# Reading a thioredoxin-fold surface, one replacement at a time

Let's begin with the two chains.

The target, a thioredoxin domain-containing protein from Gammaproteobacteria: MTITRKGYGVIFGFLLLLFCHMGNAGWLEAVNPPTLTAKIELNDLNKVQHNLSEAKGKVVLINFWASWCPPCIEEMPSLIRLVEHMKTDDLQVLAVNVNENRNRVARIASKLGFNFPVLLDATKSVTKDWRITVYPSSFLIDKQGFLRFKAIGPVEWDSEESIAQVKQLLSEAYP

The starting binder, a small helical protein: DDDDDYKRKAKKYLRYLASLIDQIKQAEEQGEPEKAKKLYKLIKKFLDAYKNDDLSIETKLALVKEVYRAILKALAQ

Predicted starting complex, target first:
């Protein structure tokens, strides 16, 4: 079986072109124009209800995750470090678990050391309303309730780029 | 030791890419077989390029990250 240099060159060049076109942007992509979001009204692991409409005045980071999703689990340490770094009540992180058992989710959240509310979307109704088809999916919502950034796939949440984007939203006036 | 860090990260993203196989299968079963076929082709082309021993591990890490992101975006559309 003869492997041709022509085959390597074409495939290699195509992949390099894809790499260049995807550029230097972070995993958080700006939403233009900013849009309103679907609602969230869910209980957390302690049966406390969270309503996204009541979070106005805060920057909200919504993270959709599941325990069977390896990149979801592996991104959590950086999200925990982001919260530790910011040390502010003006940032609300809500980790929405997709259709899993409460006791299982609680054990995982405890083991990983989650320092933010974990919301249970037991029926997947919020997941469907938000049209989540890929995990993890994350959303940054400004103090006025508009979606400003989204990420499809894992993020290094404590990177300089991610921290700068969150700080940008935190610095904005409200009202 | 920088090479060991790149190897560890590349293995991580290969696992992430492999985990997308189930999500591509779901797209196929939910009435999008042509999307699934294109994504399987992209993965096969990536694997052929990734096996090239002339590529540095840093380059291999960059390739797998970009292919992983491209497939995620296609599945999200």
């Amino acid at each position: 079986m003869t492997i041709t240099r022509k085959g390597y060159g074409v495939i290699f060049g195509f992949l390099l072109l894809l790499f260049c076109h995807m550029g230097n942007a972070g995993w958080l992509e700006a939403v233009n124009p900013p849009t309103l979001t679907a609602k969230i009204e869910l209980n957390d692991l302690n049966k406390v209800q969270h309503n996204l409409s009541e979070a106005k005045g805060k920057v909200v980071l919504i993270n959709f995750w599941a325990s069977w999703c390896p990149p979801c689990i592996e991104e959590m340490p950086s999200l925990i470090r982001l919260v530790e770094h910011m040390k502010t009540d003006d940032l609300q992180v809500l980790a929405v678990n997709v259709n899993e058992n409460r006791n299982r989710v609680a054990r995982i959240a405890s083991k990983l050391g989650f320092n933010f509310p974990v919301l249970l979307d037991a029926t997947k109704s919020v997941t469907k309303d938000w049209r989540i088809t890929v995990y993890p999916s994350s959303f940054l919502i400004d103090k006025q309730g508009f979606l400003r950034f989204k990420a499809i796939g894992p993020v290094e949440w404590d990177s300089e780029e991610s921290i700068a984007q969150v700080k940008q939203l935190l610095s904005e006036a409200y009202p | 030791d920088d090479d060991d860090d790149y190897k560890r990260k590349a293995k991580k993203y290969l696992r992430y890419l492999a985990s997308l196989i189930d999500q591509i299968k779901q797209a196929e079963e939910q009435g999008e077989p042509e999307k699934a076929k294109k994504l399987y082709k992209l993965i096969k082309k990536f694997l052929d390029a990734y096996k090239n021993d002339d590529l540095s591990i840093e380059t291999k890490l960059a390739l797998v990250k970009e292919v992983y992101r491209a497939i995620l975006k296609a599945l999200a559309q």

Both the complexes and the verdicts on binding come from computation; nothing here was measured.

Now the site. On the target, Trp68, Cys69, Pro70 and Pro71 form a ridge at the Cys-Pro-Pro-Cys motif typical of thioredoxin-family proteins. Beside it lie Trp27, Val134, Tyr135, Ile152 and Pro154, a largely nonpolar surface. Charge sits around the edges: Glu74 and Glu29 are acidic, Lys124 is basic.

The binder meets this surface with helices 1 and 3. In the starting model, binder Arg15 pairs with target Glu74, and binder Tyr16 touches Pro71, Glu74 and Pro154. From helix 3, binder Tyr68 and Arg69 lie against Trp27, while Leu72 covers Val134 and Ile152. Each step below is compared with the parent, meaning the best design so far.

## Asp22 to Arg

We start on helix 1 of the binder. This replacement is predicted to strengthen binding, and it becomes the new parent. Asp22 has no steady partner on the target; Arg22 lies against Trp68. Elsewhere, binder Glu66 loses Met22 and Arg69 loses its hydrogen bond to the backbone of Gly26. A likely reason for the gain is reach: arginine is long enough to cover an exposed tryptophan.

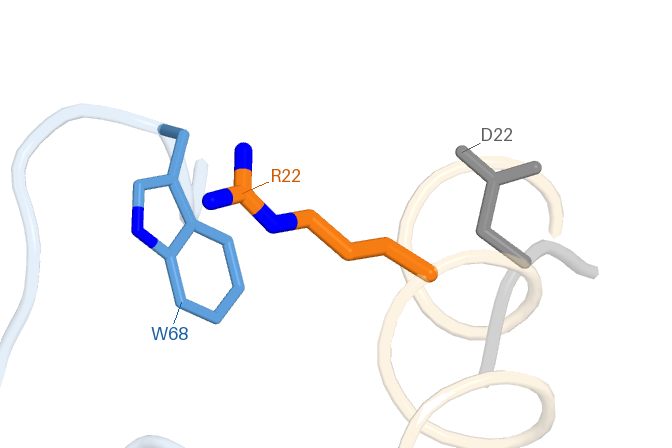
Asp22 to Arg in close-up, with the old side chain gray, the new one orange and target residue Trp68 blue. Here and below, any dashes link polar atoms that lie close in one sampled model; a bond that most other predictions lack is treated as absent in the text.

## Tyr16 to Phe

Next, a replacement that removes a single hydroxyl group from helix 1. It is predicted to diminish binding severely, so the parent stays. Tyr16 rests against Pro70, Pro71 and Glu74 and hydrogen-bonds to Glu74. With Phe16, the model no longer settles on a trustworthy placement. Phenylalanine keeps the ring but cannot make that hydrogen bond, which may be why it fails beside an acidic residue.

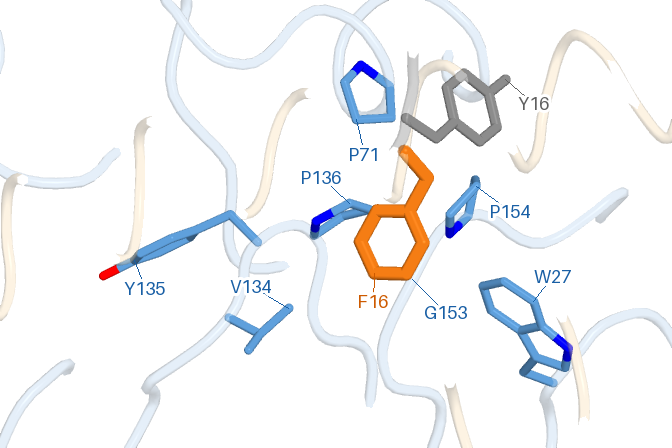
Tyr16 to Phe in close-up, with target residues including Pro71, Tyr135 and Pro154.

## Gln23 to Gly, with Glu58 to Pro

Here helix 1 and helix 3 change together. The pair is expected to reduce affinity by a large margin, and the parent is kept. Gln23 touches Trp68 and Val134 and hydrogen-bonds to the backbone of Tyr135; glycine has no side chain to do any of this. Glu58 has no steady target contact, but proline can disrupt a helix. Either change could be responsible for the unreliable placement, and this step cannot separate them.

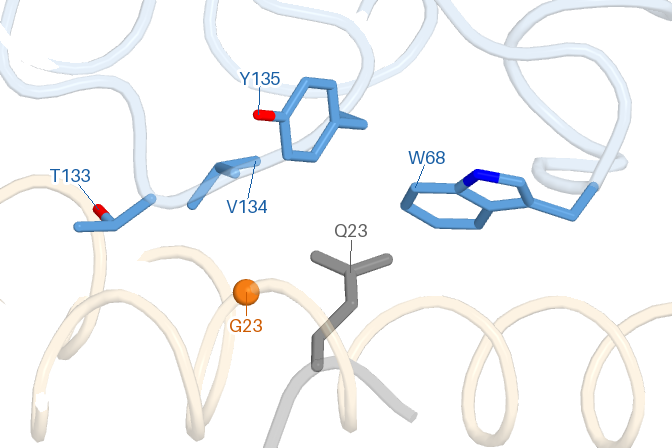
Gln23 to Gly in close-up, with target residues Trp68, Thr133, Val134 and Tyr135.

## Ser19 to Leu

Still on helix 1, a small polar residue gives way to a larger, greasy one. The replacement is predicted to weaken binding, and the parent stands. Both Ser19 and Leu19 sit against Pro70, so the local contact survives. The pose shifts, though: binder Arg22 leaves Trp68, and Gln23 loses both Val134 and its hydrogen bond to Tyr135. Binder Ala76 gains Val134 in return. Perhaps leucine is simply too bulky here and pushes its neighbors out of place.

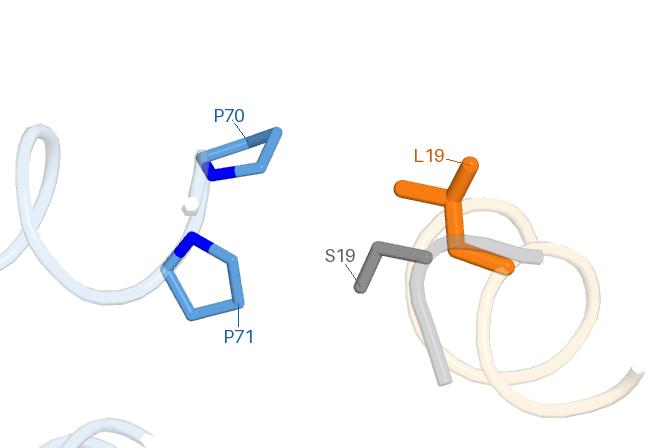
Ser19 to Leu in close-up, with target residues Pro70 and Pro71.

## Tyr16 to Phe, with Glu58 to Arg and Lys73 to Pro

Phe16 returns, now with two replacements on helix 3. Together they are predicted to diminish binding greatly, and nothing is carried forward. Tyr16 again gives up its hydrogen bond to Glu74. Glu58 had no steady target contact, and Lys73 only grazed Glu29. The model finds no dependable placement. That agrees with the earlier loss from Phe16 alone, but the shares of the other two remain unknown.

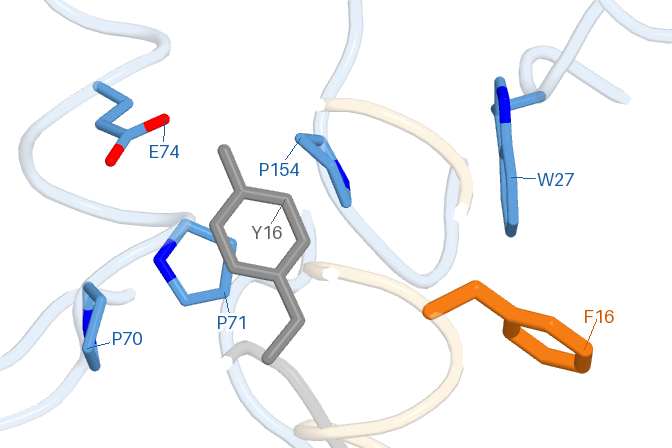
Tyr16 to Phe, with the variant laid onto the earlier design's pose, near target residues Pro70, Pro71, Glu74 and others.

## Leu72 to Val

Over to helix 3, where a nonpolar side chain gets shorter. This one is expected to reduce affinity, and the parent remains. Leu72 covers Trp27, Val134 and Ile152; Val72 keeps the last two but loses Trp27. As the pose shifts, binder Gln23 also leaves Val134, while Glu66 gains Leu18. The simplest reading is that valine is too short to cover Trp27 here.

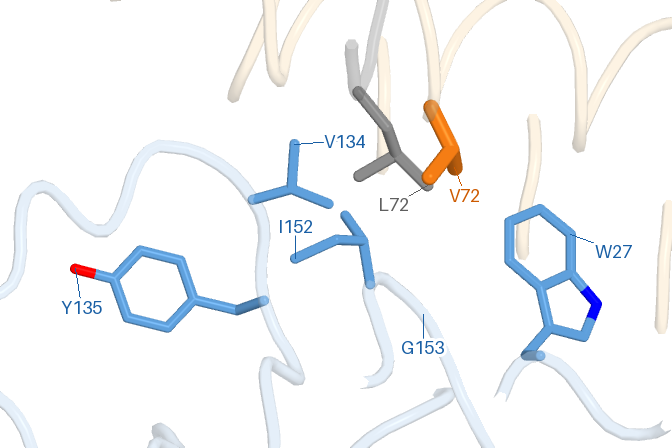
Leu72 to Val in close-up, with target residues Trp27, Val134, Tyr135, Ile152 and Gly153.

## Glu58 to Ala

Now position 58 changes by itself. Predicted binding is essentially unchanged, and the parent is retained. Neither Glu58 nor Ala58 makes a steady target contact, although the pose shifts somewhat. The likely lesson is modest: the glutamate side chain contributes little to this interface.

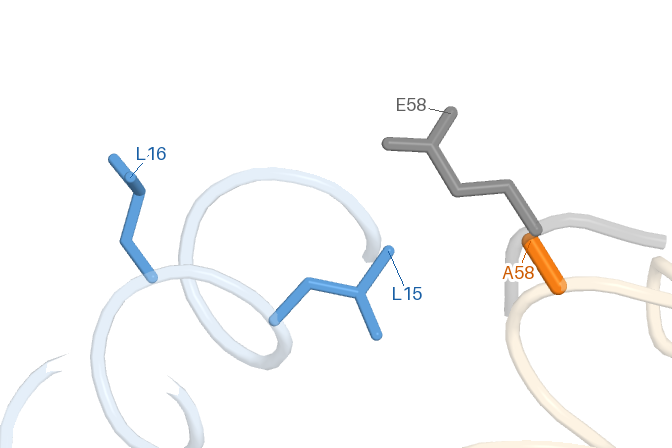
Glu58 to Ala in close-up, with target residues Leu15 and Leu16.

## Gln23 to Met

Back to helix 1, and a polar side chain becomes a nonpolar one of similar length. The replacement is predicted to boost binding strongly, and Met23 joins the parent. Gln23 touched Trp68 and Val134 and hydrogen-bonded to the backbone of Tyr135. Met23 gives up that bond but lies against all three residues. A nonpolar side chain probably suits this greasy pocket better than an amide does.

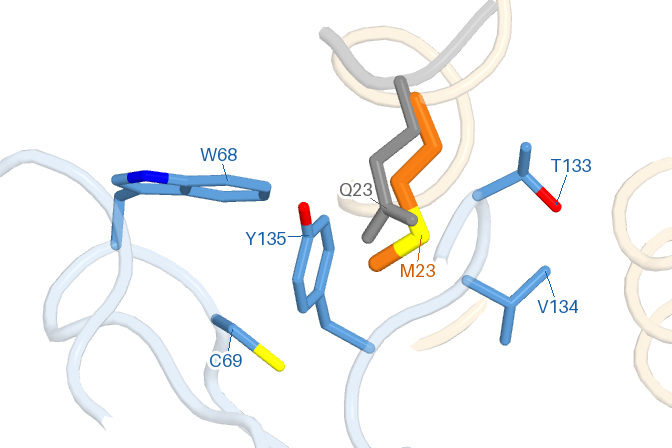
Gln23 to Met in close-up, with target residues Trp68, Cys69, Thr133, Val134 and Tyr135.

## Thr59 to Ser, with Tyr68 to Asp and Leu75 to Ile

Three replacements on helix 3 arrive together. They are expected to reduce affinity drastically, so the parent stays. Tyr68 had covered Trp27, and Leu75 had touched Val134 while its backbone hydrogen-bonded to Thr133. Thr59 had no steady target contact. The new model gives no reliable placement. Trading an aromatic ring for a small charged group against Trp27 is a plausible cause, but the step does not isolate it.

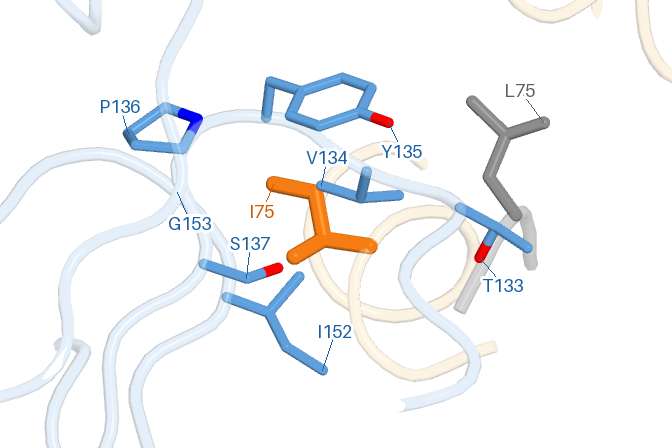
Leu75 to Ile, with the variant laid onto the earlier design's pose, near target residues including Thr133, Val134 and Ile152.

## Gln26 to Glu, with Leu72 to Ile

One replacement adds charge on helix 1; the other reshapes a nonpolar side chain on helix 3. The pair is predicted to weaken binding by a wide margin, and the parent holds. Gln26 had only grazed Trp68 and Tyr135, whereas Glu26 pairs with Lys124 and touches Thr133. Ile72 meets Val134, Ile152 and Gly153 but not Trp27. In the shifted pose, binder Tyr68 and Arg69 leave Trp27 too, and Ser19 leaves Pro70. New contacts form, among them a salt bridge from binder Glu29 to Lys124. Losing so much cover on Trp27 may outweigh them.

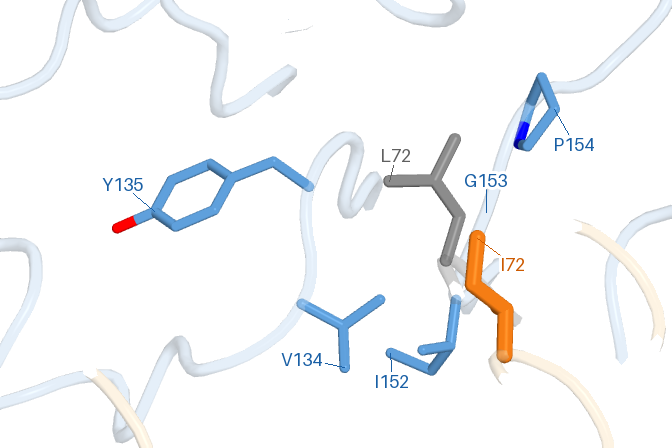
Leu72 to Ile, with the old binder laid onto the new pose, near target residues Val134, Tyr135, Ile152, Gly153 and Pro154.

## Tyr16 to Trp, with Gln26 to Glu and Pro33 to Val

Glu26 comes back in different company. This combination is predicted to strengthen binding, and all three replacements enter the parent. Trp16 keeps the contacts with Pro70, Pro71 and Glu74, including the hydrogen bond, and adds Pro154. Glu26 again pairs with Lys124. Position 33, on helix 2, has no steady target contact before or after. A larger aromatic and a new charge pair both look helpful, but the credit is shared.

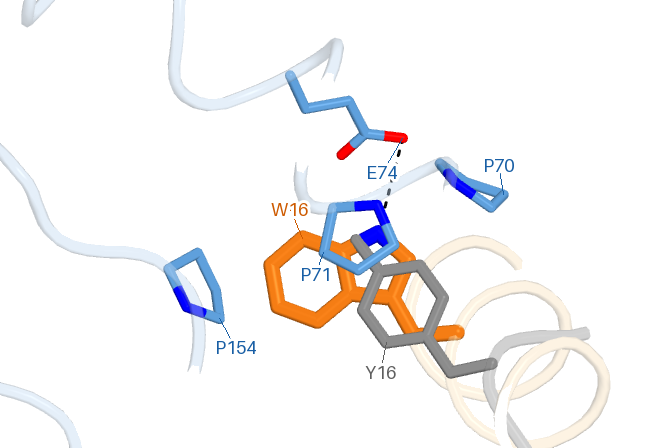
Tyr16 to Trp in close-up, with target residues Pro70, Pro71, Glu74 and Pro154.

## Tyr50 to Glu

Helix 2 now, on a residue away from the target. The replacement is expected to reduce affinity heavily, and the parent is unchanged. Neither Tyr50 nor Glu50 makes a steady target contact, so the interface does not explain the loss.

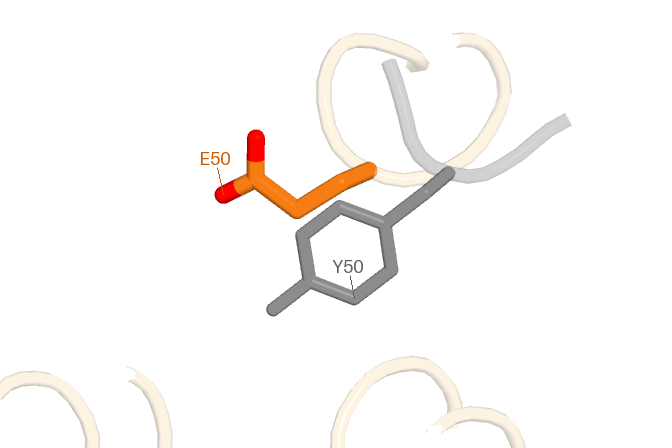
Tyr50 to Glu in close-up, with no target residue near enough to be drawn.

## Glu66 to Ala

On helix 3, a charged side chain is cut short. Predicted binding barely moves, and the parent stays. Glu66 has no steady contact in this parent; Ala66 touches Leu18. One small nonpolar contact apparently adds little.

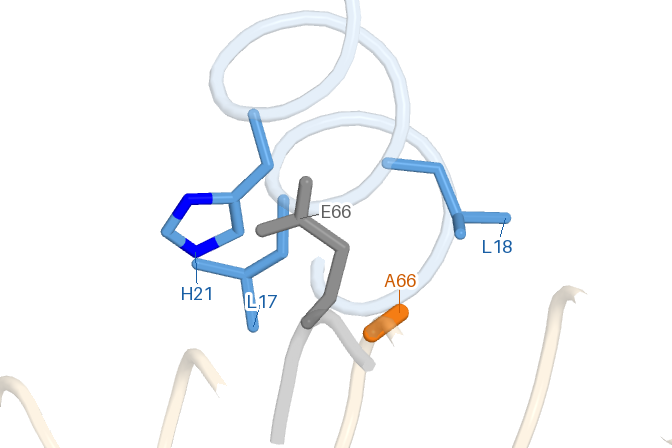
Glu66 to Ala in close-up, with target residues Leu17, Leu18 and His21.

## Lys45 to Gln, with Leu72 to Ile

Ile72 gets another hearing, beside a change on helix 2. The pair is predicted to boost binding, and both replacements are carried forward. In this parent, Leu72 touches Val134, Ile152 and Gly153. Ile72 instead meets Trp27 and Val134, and in the shifted pose binder Lys73 also reaches Trp27, while Ala76 leaves Val134. Position 45 touches nothing steadily in either version. Better cover on Trp27 may explain the gain, though the two replacements are not separated.

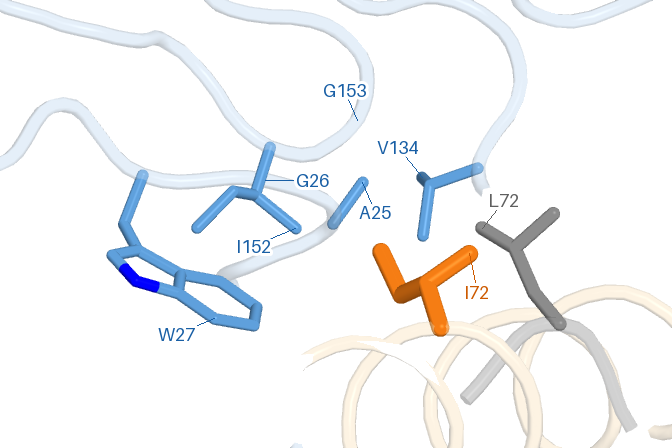
Leu72 to Ile in close-up, with target residues including Trp27, Val134 and Ile152.

## Glu26 to Arg, with Gln30 to Ala and Tyr50 to Glu

Two helix 1 replacements join one on helix 2. Together they are predicted to diminish binding sharply, and the parent survives. Glu26 pairs with Lys124; Arg26 puts like charge near it. Gln30 hydrogen-bonds to the backbones of Thr127 and Ile132 and touches Arg131 and Thr133, all of which Ala30 gives up. Glu50, costly by itself earlier, only brushes Ile11. Charge repulsion is a reasonable suspect, but the blame cannot be divided.

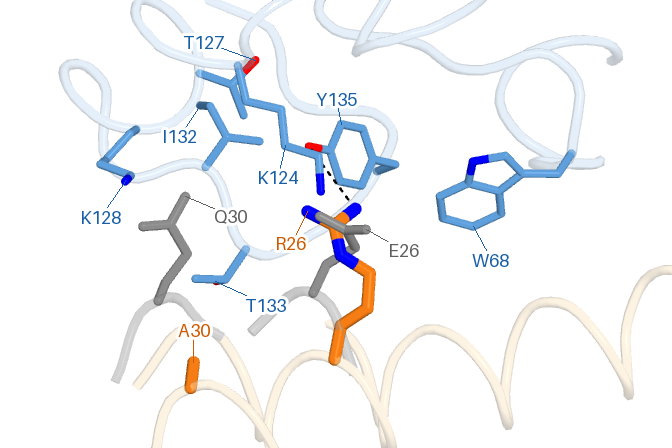
Glu26 to Arg and Gln30 to Ala in close-up, with target residues including Lys124, Thr127 and Ile132.

## Arg22 to Trp, with Glu26 to Thr

Both replacements sit on helix 1. The pair is expected to reduce affinity greatly, and the parent is kept. Trp22 still lies against Trp68, as Arg22 did. Thr26 loses Trp68, Tyr135 and the salt bridge with Lys124, and binder Lys73 drops away from Trp27. The missing charge pair may matter most, although Trp22 is not cleared.

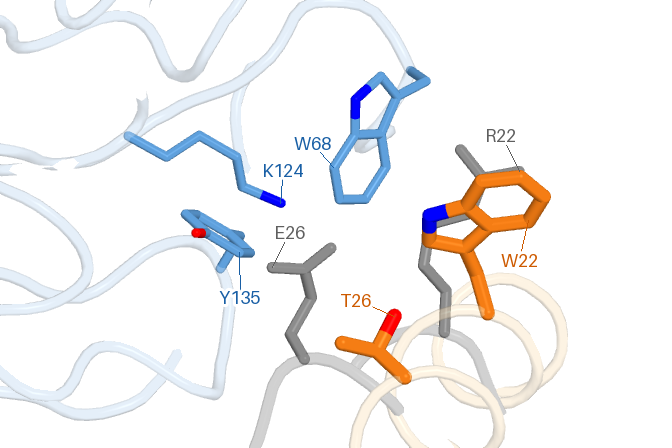
Glu26 to Thr and Arg22 to Trp in close-up, with target residues Trp68, Lys124 and Tyr135.

## The best design and what this target wants

The best design is the parent set by Lys45 to Gln with Leu72 to Ile, predicted to bind far more strongly than the start: DDDDDYKRKAKKYLRWLASLIRMIKEAEEQGEVEKAKKLYKLIKQFLDAYKNDDLSIETKLALVKEVYRAIIKALAQ

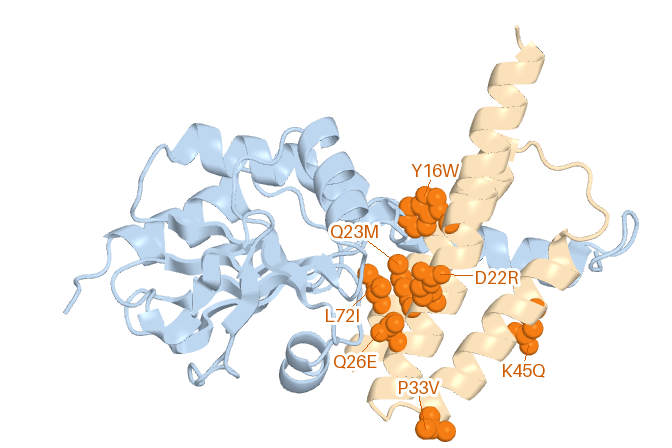
The whole final complex, with the target pale blue, the binder pale orange and the side chains that differ from the start as orange spheres.

What do the predictions favor? At binder position 16, an aromatic side chain that can also hydrogen-bond to Glu74: tyrosine and tryptophan serve, phenylalanine does not. At 23, a nonpolar, medium-length side chain such as methionine, set among Trp68, Val134 and Tyr135. At 22, arginine over Trp68 rather than aspartate. At 19, something small, since leucine disturbs its neighbors.

Position 26 seems to want a negative charge facing Lys124, and position 30 a glutamine that can reach the target's backbone, but the evidence for both comes from combined replacements. At 72, the side chain should be nonpolar and long enough to cover Trp27. Valine falls short, while isoleucine has done well and badly in different combinations, so its setting matters.

The predictions also advise against disturbing Tyr50, despite its lack of target contacts, and urge caution with proline in helix 3 and with replacing Tyr68, neither of which was tested alone. Positions 58 and 66 look tolerant of alanine. Above all, keep Trp27 and Trp68 covered, and place charge where the target offers its opposite.